The binder in this tutorial covers a patch of helices and adjoining loops on the crossover junction endodeoxyribonuclease RuvC from Chlorobium phaeovibrioides, an enzyme that cuts Holliday junctions in DNA. The patch mixes nonpolar side chains, polar and charged groups, and exposed backbone. An 88-residue minibinder meets it mainly with its second and third helices.

The target sequence is: MVVLGIDPGSLATGYGVVSGDGRESFRALSCGLIRLHPRKSHAVRVGEIYRELSELIGELKPDRVAIETAFVGKNVQSALKLGQVRGAIMALSFNSGVPIFEYAPREVKSAVTGRGGAAKEQVAFMVASMLSLSSVPKPFDVTDALGVALCDLLRCGGGQKERQTDMKGSGGGLCGWGDFVRASPDRVL

The starting binder sequence is: PSEETKRLKEELREQLEKVREYAKRVKNDPNLKLSEEERDRIEGKMTWIDYVFRLLGKINDEEMLKFLLEVMKDYKEDIERIEKAAKQ

The two are predicted to dock like this:
Amino acid sequence: MVVLGIDPGSLATGYGVVSGDGRESFRALSCGLIRLHPRKSHAVRVGEIYRELSELIGELKPDRVAIETAFVGKNVQSALKLGQVRGAIMALSFNSGVPIFEYAPREVKSAVTGRGGAAKEQVAFMVASMLSLSSVPKPFDVTDALGVALCDLLRCGGGQKERQTDMKGSGGGLCGWGDFVRASPDRVL
Amino acid sequence: PSEETKRLKEELREQLEKVREYAKRVKNDPNLKLSEEERDRIEGKMTWIDYVFRLLGKINDEEMLKFLLEVMKDYKEDIERIEKAAKQ
Repeated sequence: MVVLGIDPGSLATGYGVVSGDGRESFRALSCGLIRLHPRKSHAVRVGEIYRELSELIGELKPDRVAIETAFVGKNVQSALKLGQVRGAIMALSFNSGVPIFEYAPREVKSAVTGRGGAAKEQVAFMVASMLSLSSVPKPFDVTDALGVALCDLLRCGGGQKERQTDMKGSGGGLCGWGDFVRASPDRVL
Repeated sequence: PSEETKRLKEELREQLEKVREYAKRVKNDPNLKLSEEERDRIEGKMTWIDYVFRLLGKINDEEMLKFLLEVMKDYKEDIERIEKAAKQ
């Protein structure tokens, strides 16, 4: 399972691509920051975010996109600009055939640290620890994006929605072998 | 690792075990009628505890260990609330 986590921002957008499942170790495949050029129009900057994330999706082929839920602040113009960035990311996910999932900030913090009110430093520490990173990535936008990806993986692989299923096959040690034989009878020697 | 770090790690290990076992008992109790949401919350805590068990050897920051002990208190209290509500 590969998840592209995104922390959208009007000045900078964080991204993190994480592989793993809810029962296995997690690994960071890529992470970084898309800085918006201050002298370009907002429309051009939105297009640049779309292009860079599109290249990332093409290269790493994530199974899912995970994005943090936006909270509307008091500044209407900043909220609109952030909404346009988020809209571009949603359109990209749709055009790429990759499902997109939203998580509240408190939900991400709870999944990663066990506490929805955790400080940014506690989130960053747990992210670095879960991914076996040698140092905590900077800035927090990067660890926030990795945290969103981890939140999605934890919910898919064995978090709140995953069930303890299968792997209890009674047909011996290779439950998939029996299924393979039934699905492909002309390949059995 | 300091002597205080060693004590905090051992205490955290004990609380992880205790809270996980409590969570498992509540989740599996045939006399409790848990909602799907309540079951998912308990299962999520158990999964997160399992991840902390795997990381425990790498966590040497005393403040982080104290934070995680407080998270275990929060988990226990939340499971108690779920259990109490399910008995009514």

All the structures here are computed, so every effect on binding is a prediction and not a measurement. Each design is made from the current lead, the best binder so far, and is compared with it, beginning with the starting sequence.

What does Y75H do, putting a smaller ring on the binder's third helix? Predicted binding stays about the same. Tyr75 rests against the target's Gly114, whereas His75 hydrogen bonds to that glycine's backbone and touches target Phe180. The binder also shifts, and its Trp48 loses a hydrogen bond to the backbone of target Val112, so gains and losses may cancel. The starting sequence remains the current lead.

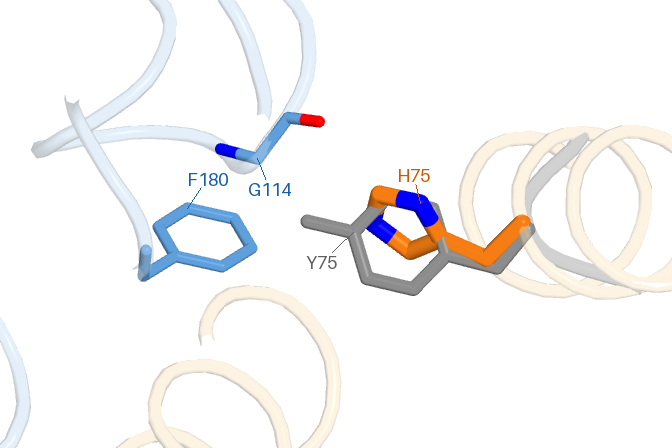
Y75H beside target Gly114 and Phe180, with the old binder laid onto the new pose, the old side chain gray, the new one orange and target residues blue. Each close-up shows one of several predicted models, with close polar atoms joined by dashes; only those that persist from model to model count as bonds in the text.

Does it matter if D74E lengthens an acidic side chain on the same helix by one carbon? The design is predicted to bind slightly more tightly, and it becomes the current lead. Both Asp74 and Glu74 form a salt bridge with the target's Arg115. The extra reach may let the charges pair more comfortably, though the partner is unchanged.

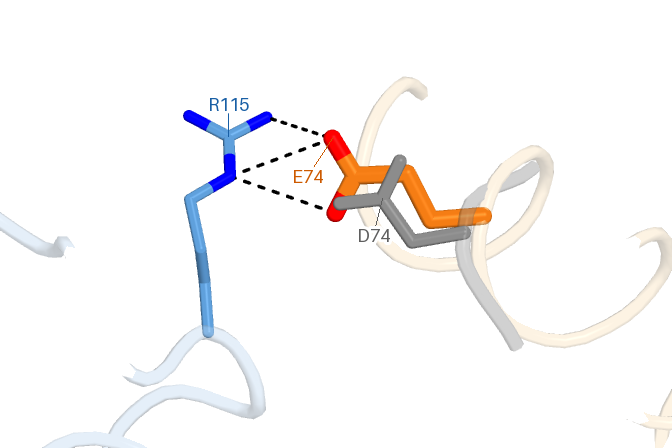
D74E shown with target Arg115.

How does the second helix respond to L55S, which trades a leucine for a small polar residue? By the model, this design is far less likely to bind. Leu55 lies against the target's Ser129 and Met130, and with serine there the binder cannot be placed reliably. There are no trustworthy new contacts to read, but the loss of nonpolar bulk is a plausible cause. Leu55 stays.

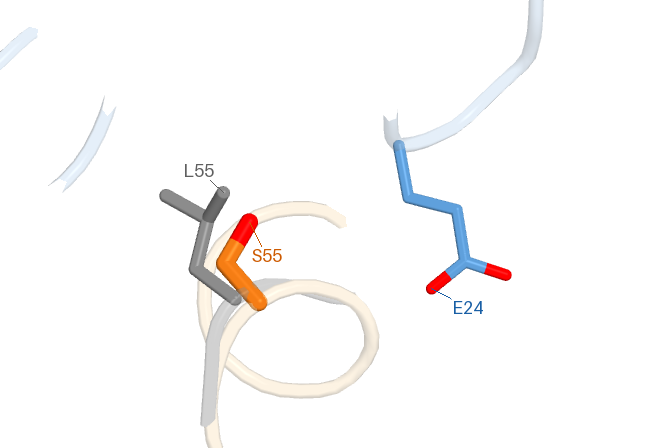
L55S with target Glu24, the old binder superimposed on the new pose.

What about F67D, which puts an acid on the third helix near the target's Arg115? Binding becomes much less likely, by the model. The Phe67 ring covers target Thr113, Arg115 and Gln122, while the aspartate variant has no dependable bound arrangement. Even polar residues have carbon-rich stretches for a ring to lean on, and a short charged group probably cannot take its place. The mutation is dropped.

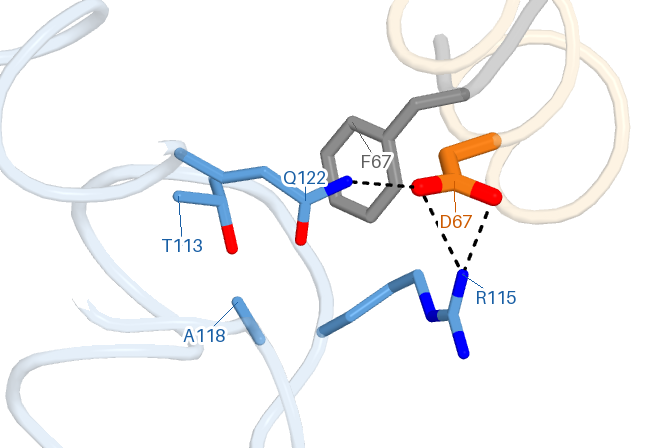
F67D among target Thr113, Arg115, Ala118 and Gln122.

What happens when W48F/Y75H shrinks a ring on each of the two helices? The pair is predicted to bind more tightly, and both mutations join Glu74 in the current lead. On the second helix, Trp48 hydrogen bonds to the backbone of target Ala111 and Val112. Phe48 gives up those bonds but still lies along Val112, Thr113 and Gly114, while the binder's His75 adds a backbone hydrogen bond to its contact with Gly114. Y75H alone makes little difference in the starting sequence, which suggests a role for Phe48, but neither mutation is tested alone in this background.

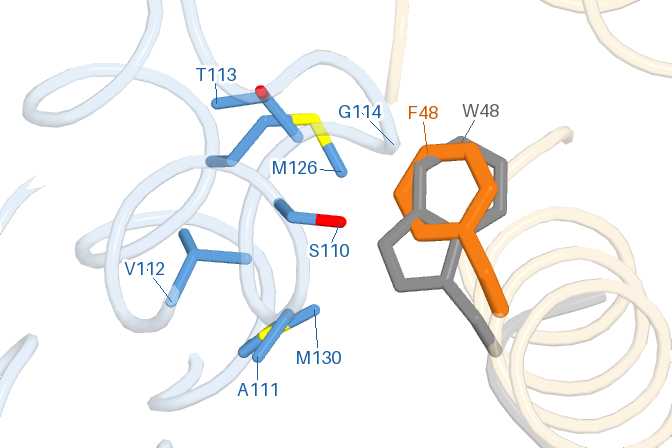
W48F beside the target stretch from Ser110 to Gly114, with Met126 and Met130.

What comes of D40F, which places a ring at a second-helix position with no steady target contact? Predicted binding is weaker, so Asp40 is retained. Phe40 reaches the target's Arg163 and Leu189, and binder Glu37 gains a salt bridge with target Arg187. However, binder Arg41 comes near that same positive charge, and binder Phe48 and His75 lose close contact with target Val112 and Gly114, respectively. The new contacts at the edge may come at the expense of the central fit.

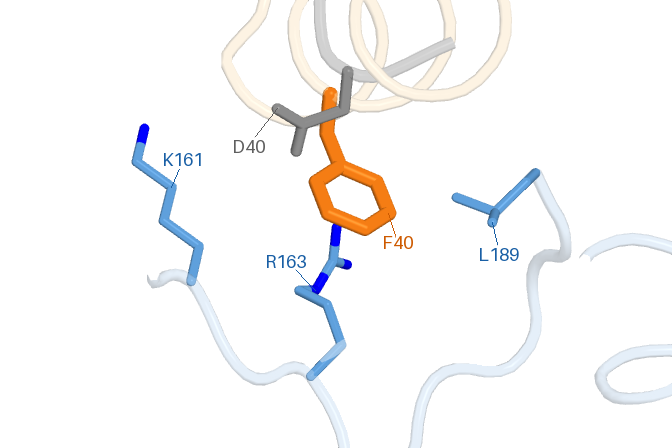
D40F with target Lys161, Arg163 and Leu189.

How does Y51I fare, replacing an aromatic residue on the second helix with a branched aliphatic one? Tighter binding is predicted, and this design takes over as the current lead. Tyr51 hydrogen bonds to the backbone of target Arg23 and Glu24 and touches Arg23, Phe26 and Leu154. Ile51 keeps the Leu154 contact and meets target Met130. A compact nonpolar side chain seems to suit these hydrophobic neighbors well enough to outweigh the lost hydrogen bonds.

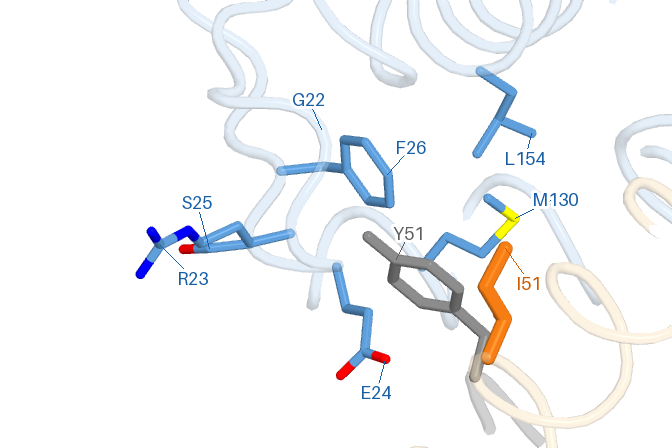
Y51I with the target stretch from Gly22 to Phe26, plus Met130 and Leu154.

What if F48W/L55I restores the tryptophan and moves a branch point further along the second helix? This combination is predicted to bind more weakly and is set aside. Trp48 hydrogen bonds to the backbone of target Thr113 but lacks the contacts that Phe48 now makes with Val112 and Met126. Ile55 keeps target Ser129 and Met130 and adds Met126. The larger ring may fit less well, or isoleucine may suit the helix less than leucine does, and the two effects cannot be separated.

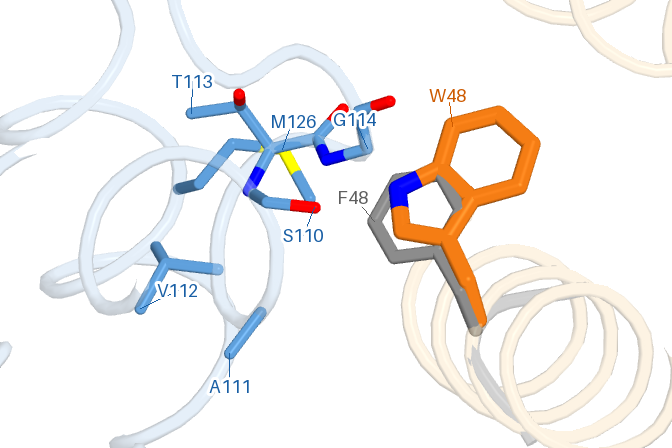
F48W beside target Ser110 through Gly114 and Met126.

What is the effect of E74L, which swaps the third-helix acid for a nonpolar residue? The binder is less likely to bind, by the model. Leu74 still touches the target's Arg115 but cannot form the salt bridge that Glu74 does, and binder Ile51 loses contact with target Leu154. Salt bridges appear elsewhere without making up the difference. Since both aspartate and glutamate pair with Arg115, negative charge appears to be what matters here, and Glu74 is kept.

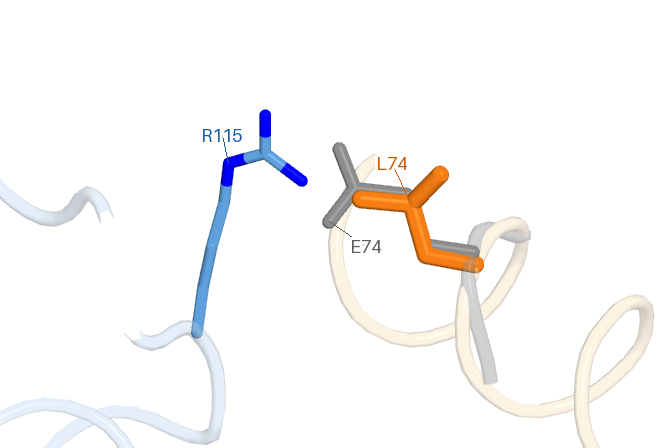
E74L shown with target Arg115.

Does adding nonpolar bulk to the second helix through R41M/G44W change the prediction? The design is about as likely to bind as the current lead, by the model, and is not carried forward. Neither original residue has a steady partner. Met41 meets the target's Trp177, Gly178 and Val181, and Trp44 meets its Ala111, Leu154, Leu174 and Cys175. Meanwhile binder Phe48 parts from target Met126, and binder Ile51 from Leu154, so new contacts may simply be replacing established ones.

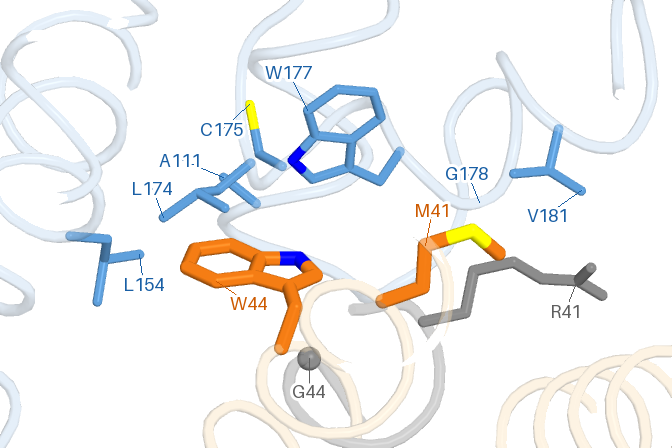
R41M/G44W with target Ala111, Leu154, Leu174, Cys175, Trp177, Gly178 and Val181.

What follows when M64Y/F67D adds a ring at one third-helix position and removes one at another? Far weaker binding is predicted, and neither mutation is kept. Met64 sits against the target's Gln122, Phe125 and Met126. Tyr64 loses Phe125 and hydrogen bonds to the backbone of target Thr113, while Asp67 forms a salt bridge with target Arg115 but leaves Thr113 and Gln122. The binder shifts, and its Phe48, Ile51 and Leu55 each lose nonpolar contact. The earlier F67D result suggests that losing that ring could explain much of this, leaving the effect of Tyr64 uncertain.

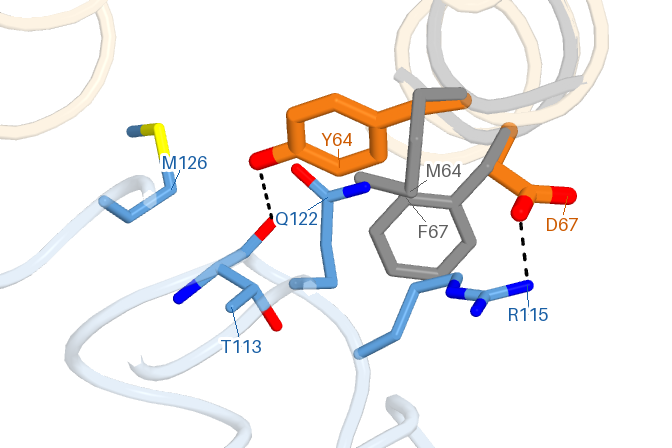
M64Y/F67D with target Thr113, Arg115, Gln122 and Met126, the old binder overlaid on the new pose.

What does G44S bring, giving the second-helix glycine a small polar side chain? Predicted binding hardly moves. Neither Gly44 nor Ser44 has a lasting contact with the target, which fits that result. A salt bridge appears between binder Asp40 and target Lys161 without evident benefit, and the current lead stands.

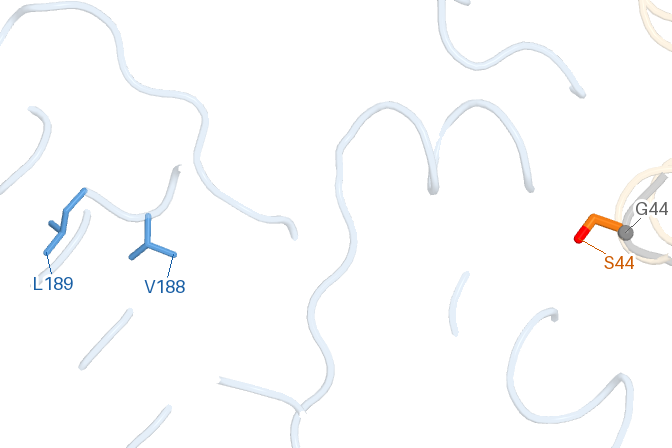
G44S with target Val188 and Leu189.

How about D50E, which lengthens an acid on the second helix? By the model, the likelihood of binding is essentially unchanged, and Asp50 stays. This is the same chemical step as D74E, but neither Asp50 nor Glu50 holds on to a target residue, so the added reach presumably has nothing to act on.

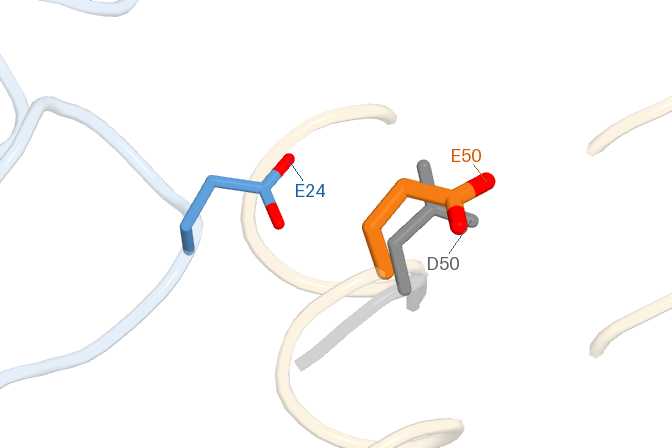
D50E shown with target Glu24.

What does D40I do, with a branched nonpolar residue in place of that second-helix acid? It is predicted to bind about as tightly as the current lead and is not adopted. Unlike Asp40, Ile40 touches the target's Glu162. Nearby, binder Glu43 pairs with target Lys161 but approaches Glu162, and binder Arg39 nears Lys161, mixing attraction with repulsion. The central contacts lost with D40F survive here, which may explain why the two mutations differ.

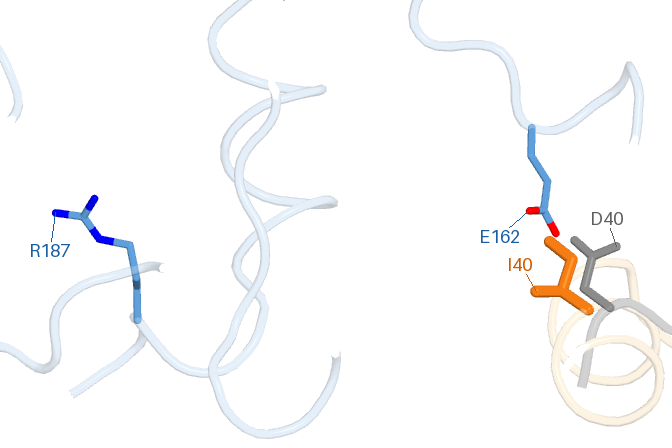
D40I with target Glu162 and Arg187.

What happens when K45Q/D50E removes a positive charge from the second helix and lengthens the acid again? The design is far less likely to bind, by the model, and is discarded. Neither position has a steady target contact before or after, although binder Phe48 loses touch with target Met126. Because D50E alone is neutral, suspicion falls on K45Q or on the combination. The contacts do not explain so large a drop.

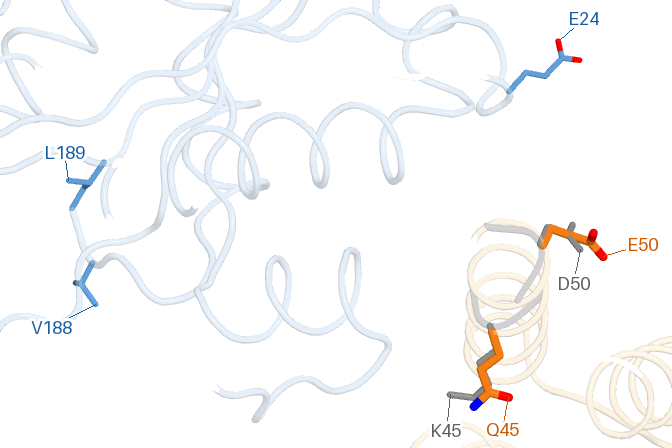
K45Q/D50E with target Glu24, Val188 and Leu189.

How much changes when R54S cuts a long, charged second-helix side chain down to serine? Very little changes in predicted binding. Arg54 touches the target's Glu24 without a salt bridge, and Ser54 touches it too, so the charge seems dispensable. Elsewhere, binder Asp40 pairs with target Arg163, while binder Glu36 approaches the like charge of target Glu162. The current lead keeps its arginine.

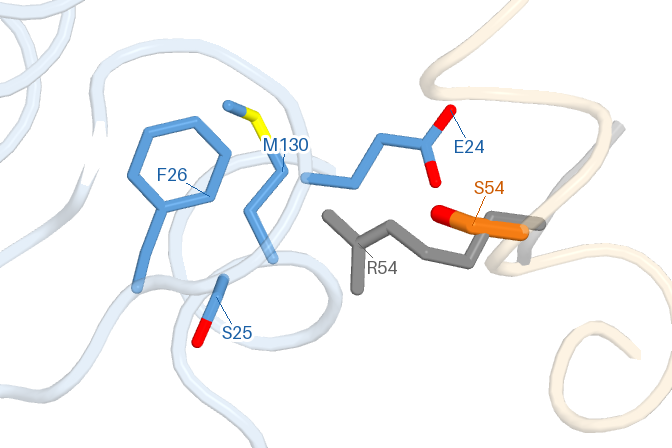
R54S with target Glu24, Ser25, Phe26 and Met130.

What about F67I, which keeps this third-helix position nonpolar but takes away the ring? The variant is predicted to bind more weakly, so Phe67 remains. Where phenylalanine spans the target's Thr113, Arg115 and Gln122, Ile67 reaches only Gln122, and binder Met64 loses its own contact with that glutamine. The penalty is milder than with aspartate, suggesting that nonpolar character helps and that the breadth of the ring matters too.

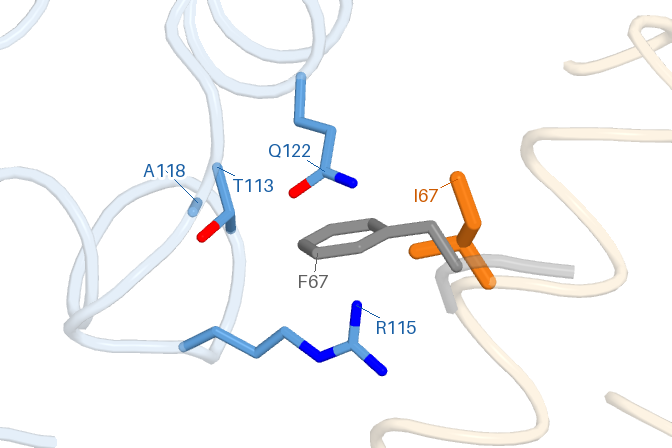
F67I among target Thr113, Arg115, Ala118 and Gln122.

Where does I51V/R54V leave the binder, with two valines on the second helix? Its predicted binding is about level with the current lead, which stays in place. Val51 keeps the target's Met130 but loses Leu154, and Val54 touches target Glu24 as arginine does. Binder Lys27 and Glu36 also gain contacts, the first with target Met167 and the second with Gly169 and Ser170. The smaller residues may be tolerated outright, or these additions may offset a small loss.

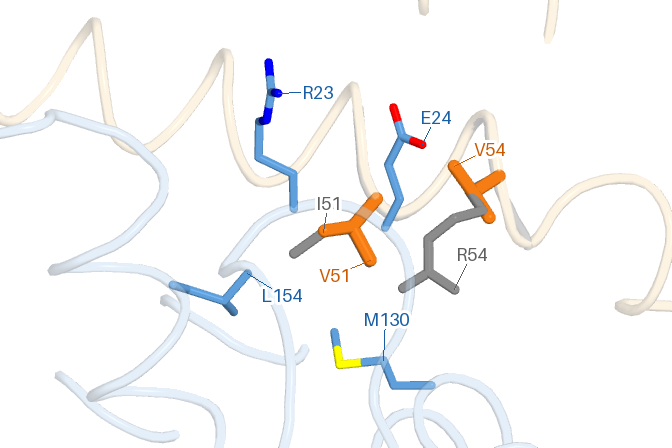
I51V/R54V with target Arg23, Glu24, Met130 and Leu154, the old binder laid onto the new pose.

The best design overall carries W48F/Y51I/D74E/Y75H. By the model, it is far more likely to bind than the starting sequence, and its interface is predicted with confidence.

Its sequence is: PSEETKRLKEELREQLEKVREYAKRVKNDPNLKLSEEERDRIEGKMTFIDIVFRLLGKINDEEMLKFLLEVMKEHKEDIERIEKAAKQ

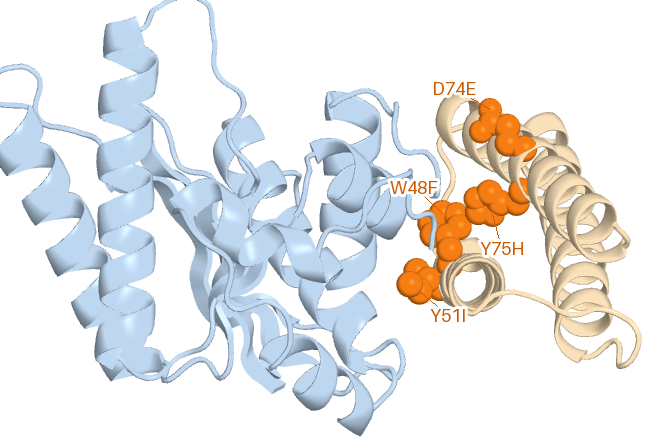
The whole final complex, with the target pale blue, the binder pale orange and the side chains that differ from the start as orange spheres.

For this target, the predictions favor a closely fitted nonpolar center. On the binder's second helix, that means phenylalanine at 48 against target Val112 to Gly114 and Met126, a compact aliphatic residue at 51 against Met130 and Leu154, and leucine at 55 against Ser129 and Met130. On the third helix, they favor an aromatic ring at 67 across target Thr113, Arg115 and Gln122. Binder Met64, Ile59 and Asp61 cover target Phe125, and binder Val71 meets Gly114, though none of these is tested alone.

Around that center, the predictions favor an acid at binder position 74 for target Arg115, with glutamate slightly ahead of aspartate. Binder His75 hydrogen bonds to the backbone of target Gly114, and binder Lys58 to target Ser132, although neither is shown to help by itself. Binder positions 44, 50 and 54 accept some variation. The predictions argue against small polar or acidic residues in place of Leu55 or Phe67, against removing the charge at 74, and for caution in changing Lys45. They give no reward for added bulk at the edge when it comes with a loss of contact at the center.